# Reading nanobody substitutions against ribonuclease VapC

The target is ribonuclease VapC from Pseudomonadota: MVKPLFDTNVLVDYLNAVPEARTELQRYTEKAISIITWMEVMVGVNQDLEAATRSFLSGFDLIGVDERIAERAVSLRRNHRIKLPDAIIRATAQVHAMLLVTRNIRDFPAGDPGIRAPYKL

The starting nanobody, numbered sequentially rather than by an antibody scheme, is: QLQLQESGPGLVKPSETLSLTCTVSGGSIGGIFAIWGWIRQPPGKGLEWIGHIIASGKAKYNPSLENRVTISVDTSKNQFSLKLSSVTAADTAVYYCARLRVFNLGISHRGQGTLVTVSS

All structures and binding effects here come from computation, not from measurement.

## Design 1: Phe33Tyr

The starting nanobody is our first template, the best design so far. Its CDR1 residue Phe33 rests against the target's Leu15, Ala52, Thr53 and Phe56. Which word fits the Phe33Tyr variant's binding: stronger or weaker?

Prediction: Neither; about equal, so the template stays. Tyr33 exchanges the target's Thr53 for Tyr14 and keeps the other contacts. Either aromatic ring seems to suit this largely nonpolar, helical patch.

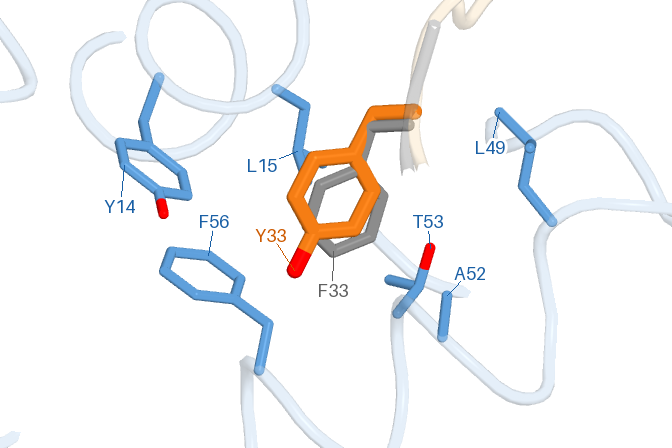
Phe33Tyr, with the old side chain gray, the new one orange, and target residues, including Tyr14, Leu15 and Phe56, blue. Throughout, dashed lines are the polar contacts of just the one model drawn; the description keeps to bonds found in a majority of the models.

## Design 2: His52Ser

The binder's His52, in CDR2, only grazes the target's Asn46. Can you determine whether binding rises after His52Ser?

Prediction: No, it falls sharply. The variant cannot be placed reliably on the target. So slight a contact does not explain the loss, though histidine may support the neighboring binder loops.

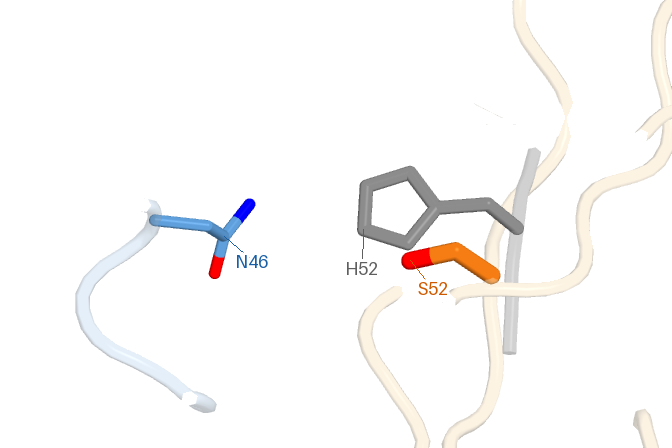
His52Ser beside the target's Asn46.

## Design 3: Arg99Tyr

In CDR3, Arg99 donates a hydrogen bond to the backbone of the target's Leu15. What happens to binding when the nanobody carries Arg99Tyr?

Prediction: Binding probably deteriorates greatly. No trustworthy complex emerges. A rigid, neutral ring presumably cannot stand in for arginine's flexible chain and charged tip.

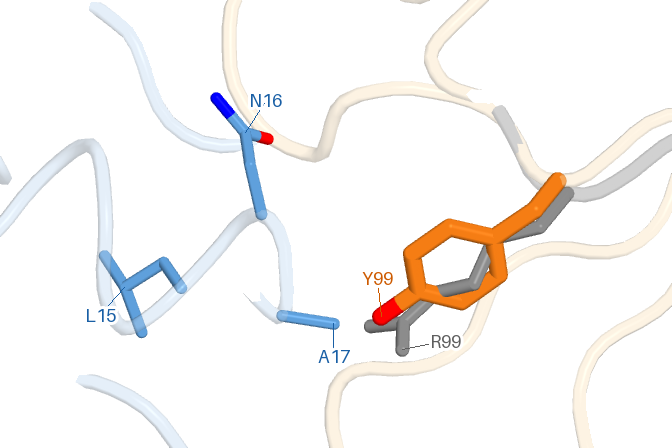
Arg99Tyr with the target's Leu15, Asn16 and Ala17.

## Design 4: Leu105Thr

Leu105, in CDR3, makes only glancing contact with the target's Asn46. Is the Leu105Thr variant's binding stronger or weaker?

Prediction: Weaker. Its position on the target is uncertain. Leucine may help organize the binder's own loop in a way that smaller, more polar threonine cannot.

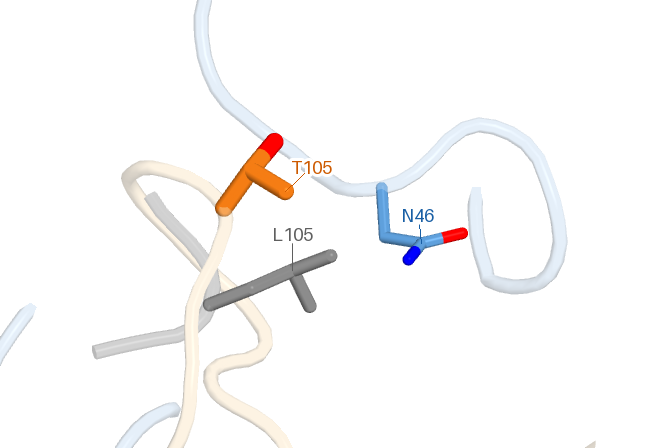
Leu105Thr near the target's Asn46.

## Design 5: Ile35Ser/Arg99Gln

The binder's Ile35, in CDR1, lies against the target's Asn46 and Leu49, while Arg99 bonds to the target backbone at Leu15. Does binding rise after Ile35Ser/Arg99Gln?

Prediction: No, it falls steeply. The new contacts cannot be modelled reliably. Serine gives up nonpolar surface and glutamine gives up charge and reach, so either or both could be responsible.

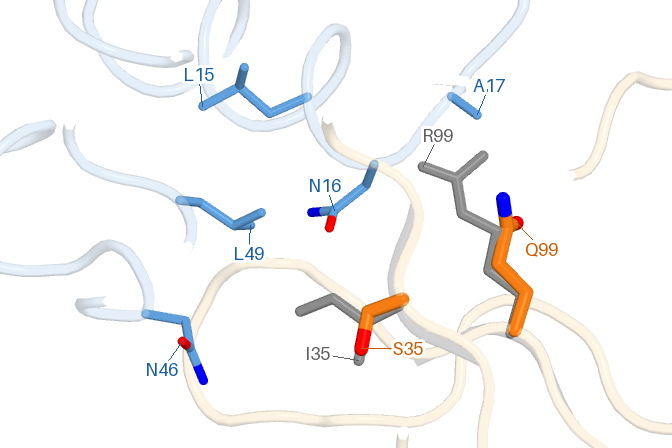
Ile35Ser/Arg99Gln laid onto the template's pose, with the target's Leu15, Asn46 and Leu49.

## Design 6: Leu105His

Here histidine replaces the binder's Leu105, which brushes the target's Asn46. How does binding respond to Leu105His?

Prediction: Binding probably deteriorates. No dependable arrangement emerges. Since both threonine and the larger histidine fall short, leucine's shape or nonpolar character may matter more than bulk alone.

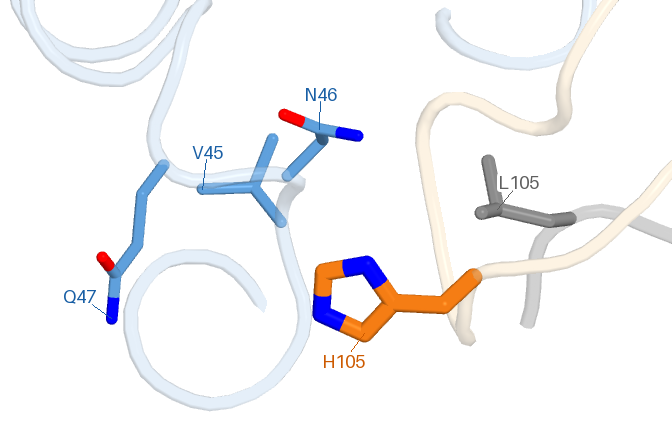
Leu105His with the target's Val45, Asn46 and Gln47.

## Design 7: Phe103Asn

Phe103, in CDR3, sets its ring against the target's Val12, Val41, Gly44 and Val45. Would you call the Phe103Asn variant's binding stronger or weaker?

Prediction: Much stronger, and this design becomes the template. Asn103 keeps contact with the target's Val12 and adds a hydrogen bond to its Asn16. The ring's other contacts disappear, as does that between the binder's Phe33 and the target's Phe56. A compact amide with a polar partner apparently suits this spot better than a bulky ring, despite the nearby valines.

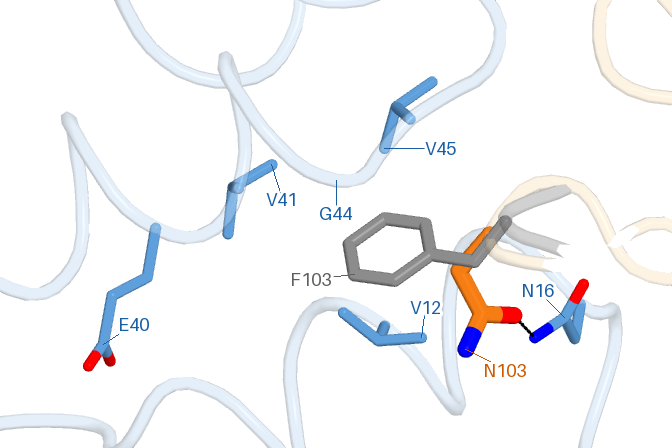
Phe103Asn among target residues including Val12, Asn16, Val41 and Val45.

## Design 8: Arg101Leu

In the new template's CDR3, Arg101 leans on the target's Asn16. Can you tell whether binding rises after Arg101Leu?

Prediction: Yes, it rises, and the substitution joins Phe103Asn in the template. Leu101 touches the same target residue, so the contacts alone do not explain the gain. Leucine may offer similar packing with less flexibility and no charge to strip of water.

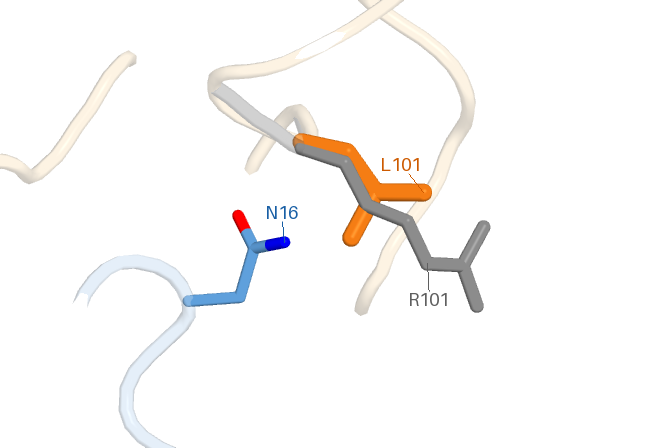
Arg101Leu beside the target's Asn16.

## Design 9: Arg99Ser

The binder's Arg99 now only skims the target's Leu15, Asn16 and Ala17. What happens to binding with Arg99Ser?

Prediction: Binding probably deteriorates. Ser99 makes no lasting contact with the target and is presumably too short to reach it. Arginine seems to contribute even when its modelled contacts are faint.

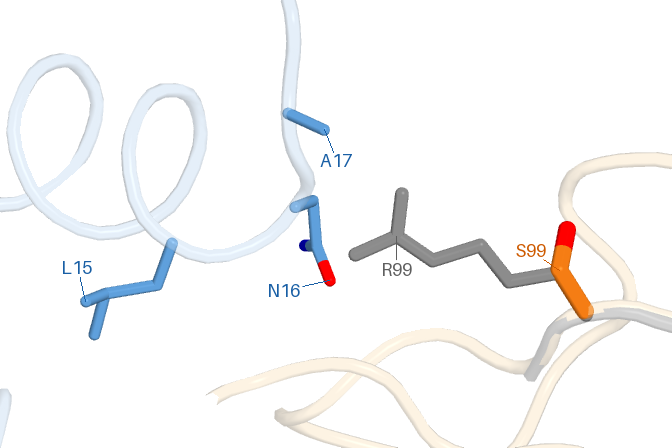
Arg99Ser with the target's Leu15, Asn16 and Ala17.

## Design 10: Ile35Asn/Ile54Met

The binder's Ile35 meets the target's Asn46 and Leu49, and Ile54, in CDR2, meets the target's Asp48 and Leu49. Which describes binding after Ile35Asn/Ile54Met: stronger or weaker?

Prediction: Far weaker. The complex is too uncertain to read. The isoleucines plausibly form a fitted hydrophobic surface for the target's Leu49, which a polar amide or a flexible methionine could spoil; their effects cannot be separated here.

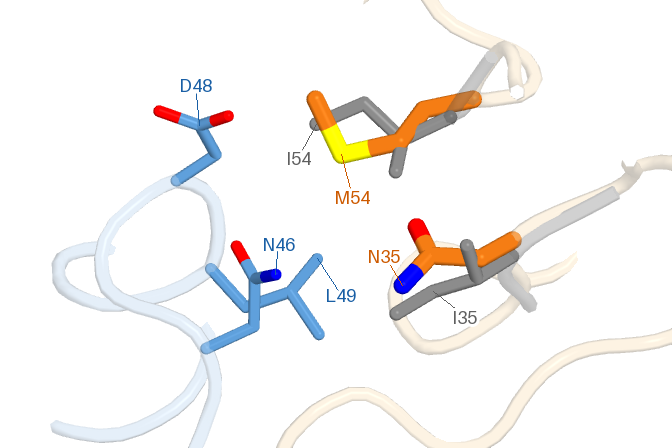
Ile35Asn/Ile54Met laid onto the template's pose, with the target's Asn46, Asp48 and Leu49.

## Design 11: Arg99Met

Long, uncharged methionine replaces the binder's Arg99, which lightly contacts the target's Leu15, Asn16 and Ala17. Does binding rise after Arg99Met?

Prediction: No, it falls a long way. The variant finds no convincing placement. Together with the tyrosine and serine results, this suggests that the position needs arginine's charged, hydrogen-bonding tip and that length alone is insufficient.

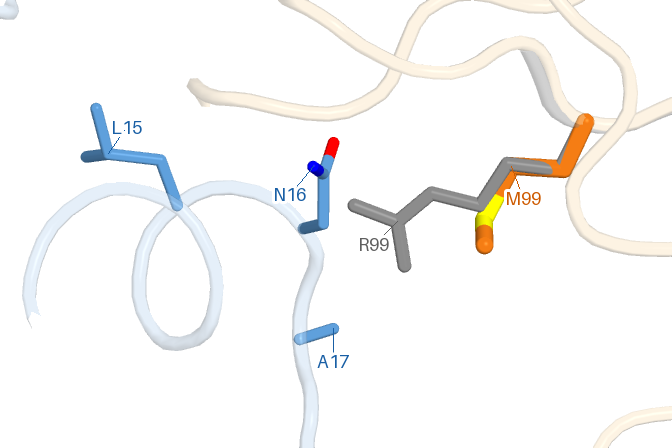
Arg99Met laid onto the template's pose, with the target's Leu15, Asn16 and Ala17.

## Design 12: Phe33Asn/Val102Thr

The binder's Phe33 covers the target's Leu15, Ala52 and Thr53. Val102, in CDR3, nestles among the target's Leu15, Val45 and Leu49, and its backbone hydrogen-bonds to the target's Asn16 and Asn46. What becomes of binding with Phe33Asn/Val102Thr?

Prediction: Binding probably deteriorates severely. No reliable structure shows the new contacts. Both substitutions bring polar groups to the nonpolar surface around the target's Leu15, a likely cost that cannot be assigned to either alone.

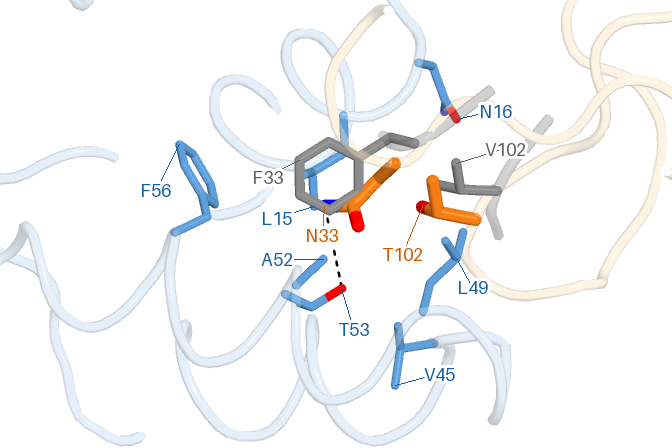
Phe33Asn/Val102Thr with target residues including Leu15, Val45, Leu49 and Ala52.

## Design 13: Phe33Asn/Leu101Ile

The template's Phe33 sits on the target's Leu15, Ala52 and Thr53, and its Leu101 adjoins the target's Asn16. Is binding stronger or weaker for Phe33Asn/Leu101Ile?

Prediction: Much weaker. The binding geometry is unresolved. Loss of the aromatic ring, shared with design 12, is a natural suspect, but isoleucine's branching near the backbone could also disturb CDR3.

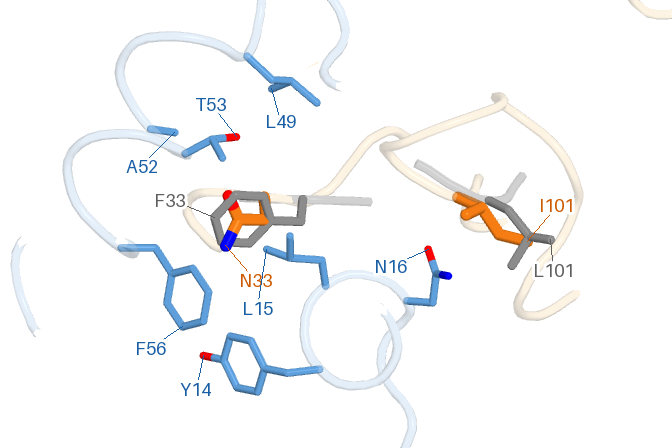
Phe33Asn/Leu101Ile with target residues including Leu15, Asn16, Ala52 and Thr53.

## Design 14: Leu101Arg/Val102Phe

The binder's Leu101 touches the target's Asn16. Its neighbor Val102 fits among the target's Leu15, Val45 and Leu49, bonding through its backbone to the target's Asn16 and Asn46. Will binding rise after Leu101Arg/Val102Phe?

Prediction: No, it drops sharply. Arg101 scarcely reaches the target's Asn16. Phe102 adds contact with the target's Thr53 but loses the backbone-to-backbone bond with Asn46. The binder's Ile35 also leaves that residue, and its Asn103 loses the bond to Asn16. The larger ring may wedge the loop out of place, although undoing Arg101Leu probably costs something too.

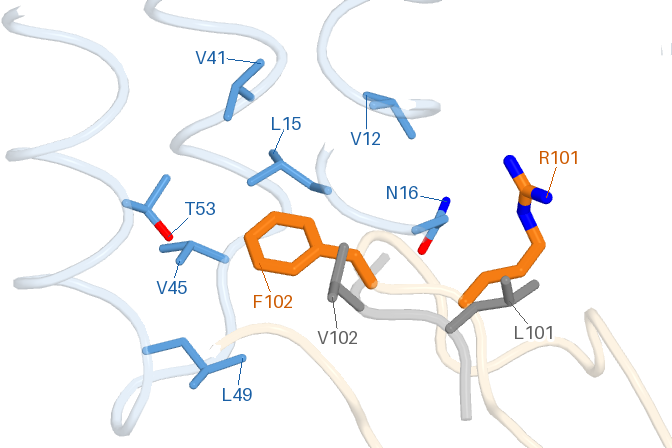
Leu101Arg/Val102Phe with target residues including Leu15, Asn16, Val45, Leu49 and Thr53.

## Design 15: Phe33Tyr/Lys60Arg

The binder's Phe33 contacts the target's Leu15, Ala52 and Thr53, while Lys60, in CDR2, forms a salt bridge with the target's Asp48. What happens to binding when the nanobody carries Phe33Tyr/Lys60Arg?

Prediction: Binding probably improves, and both substitutions enter the template. Tyr33 reaches the target's Phe56 in place of Thr53, and Arg60 keeps the salt bridge. Arginine's broad tip may engage the carboxylate better. Phe33Tyr alone makes little difference in design 1, but that is on another template, so neither substitution can claim the credit.

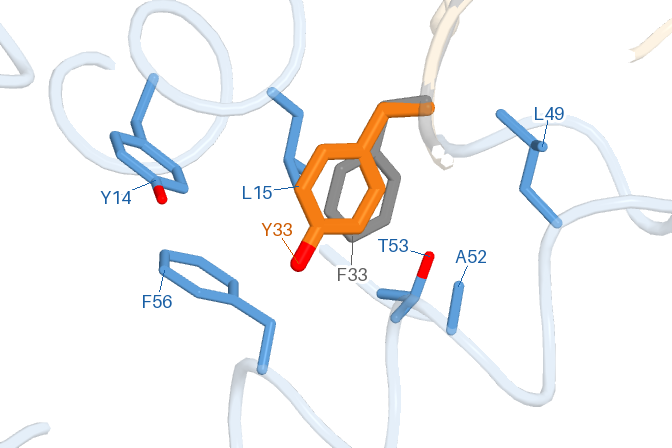
Phe33Tyr with target residues including Leu15, Ala52, Thr53 and Phe56.

## Design 16: Gly106Glu

Gly106, in CDR3, has no persistent contact with the target. Which word suits the Gly106Glu variant's binding: stronger or weaker?

Prediction: Neither; about equal, and the template keeps glycine. Glu106 also stays clear of the target, so its charge probably faces water.

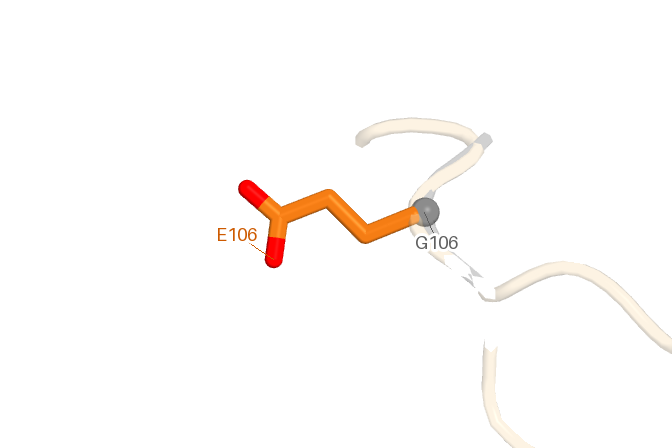
Gly106Glu, with no target residue close enough to be drawn.

## Design 17: Tyr33Phe/Leu101Pro

The binder's Tyr33 lies across the target's Leu15, Ala52 and Phe56, and its Leu101 rests on the target's Asn16. Can you determine whether binding rises after Tyr33Phe/Leu101Pro?

Prediction: No, it falls heavily. Phe33 keeps the same partners, while Pro101 hardly meets the target's Asn16. The binder's Val102 loses packing against the target's Asn16 and Val45, and its Asn103 leaves the target's Val12. New contacts, from the binder's Arg60 to the target's Gln47 and from its Arg99 to the target's Leu15 and Asn16, apparently do not compensate. Proline's constrained backbone may reshape CDR3, though it is not tested alone.

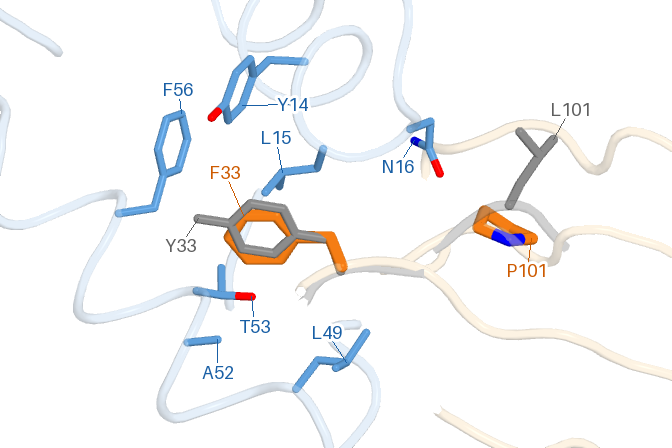
Tyr33Phe/Leu101Pro with target residues including Leu15, Asn16, Ala52 and Phe56.

## What VapC wants from a binder

The best design overall is design 15, carrying Phe33Tyr/Lys60Arg/Arg101Leu/Phe103Asn, and it is predicted to bind far better than the starting nanobody.

Its sequence is: QLQLQESGPGLVKPSETLSLTCTVSGGSIGGIYAIWGWIRQPPGKGLEWIGHIIASGKARYNPSLENRVTISVDTSKNQFSLKLSSVTAADTAVYYCARLLVNNLGISHRGQGTLVTVSS

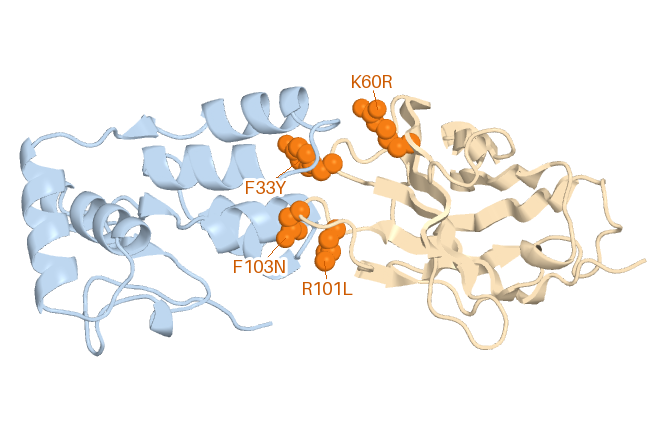
The whole final complex, with the target pale blue, the binder pale orange and the side chains that differ from the start as orange spheres.

The predictions favor a hydrophobic core over the target's Leu15, Leu49 and Ala52. The binder supplies it with an aromatic ring at position 33, isoleucines at 35 and 54, and a compact valine at 102, whose backbone bonds to the target's Asn16 and Asn46. Support for these choices comes mostly from paired substitutions, so their individual importance is less certain.

Around the target's Asn16, the favored binder residues are a small hydrogen-bonding asparagine at 103 and leucine rather than arginine at 101. Positive side chains at binder positions 58 and 60 form modelled salt bridges with the target's Asp48. The binder's His52, Arg99 and Leu105 are also worth keeping, since every replacement tried lowers predicted binding despite their modest contacts.

The predictions disfavor designs that put polar side chains into the hydrophobic core, bulky rings at 102 or 103, or proline at 101.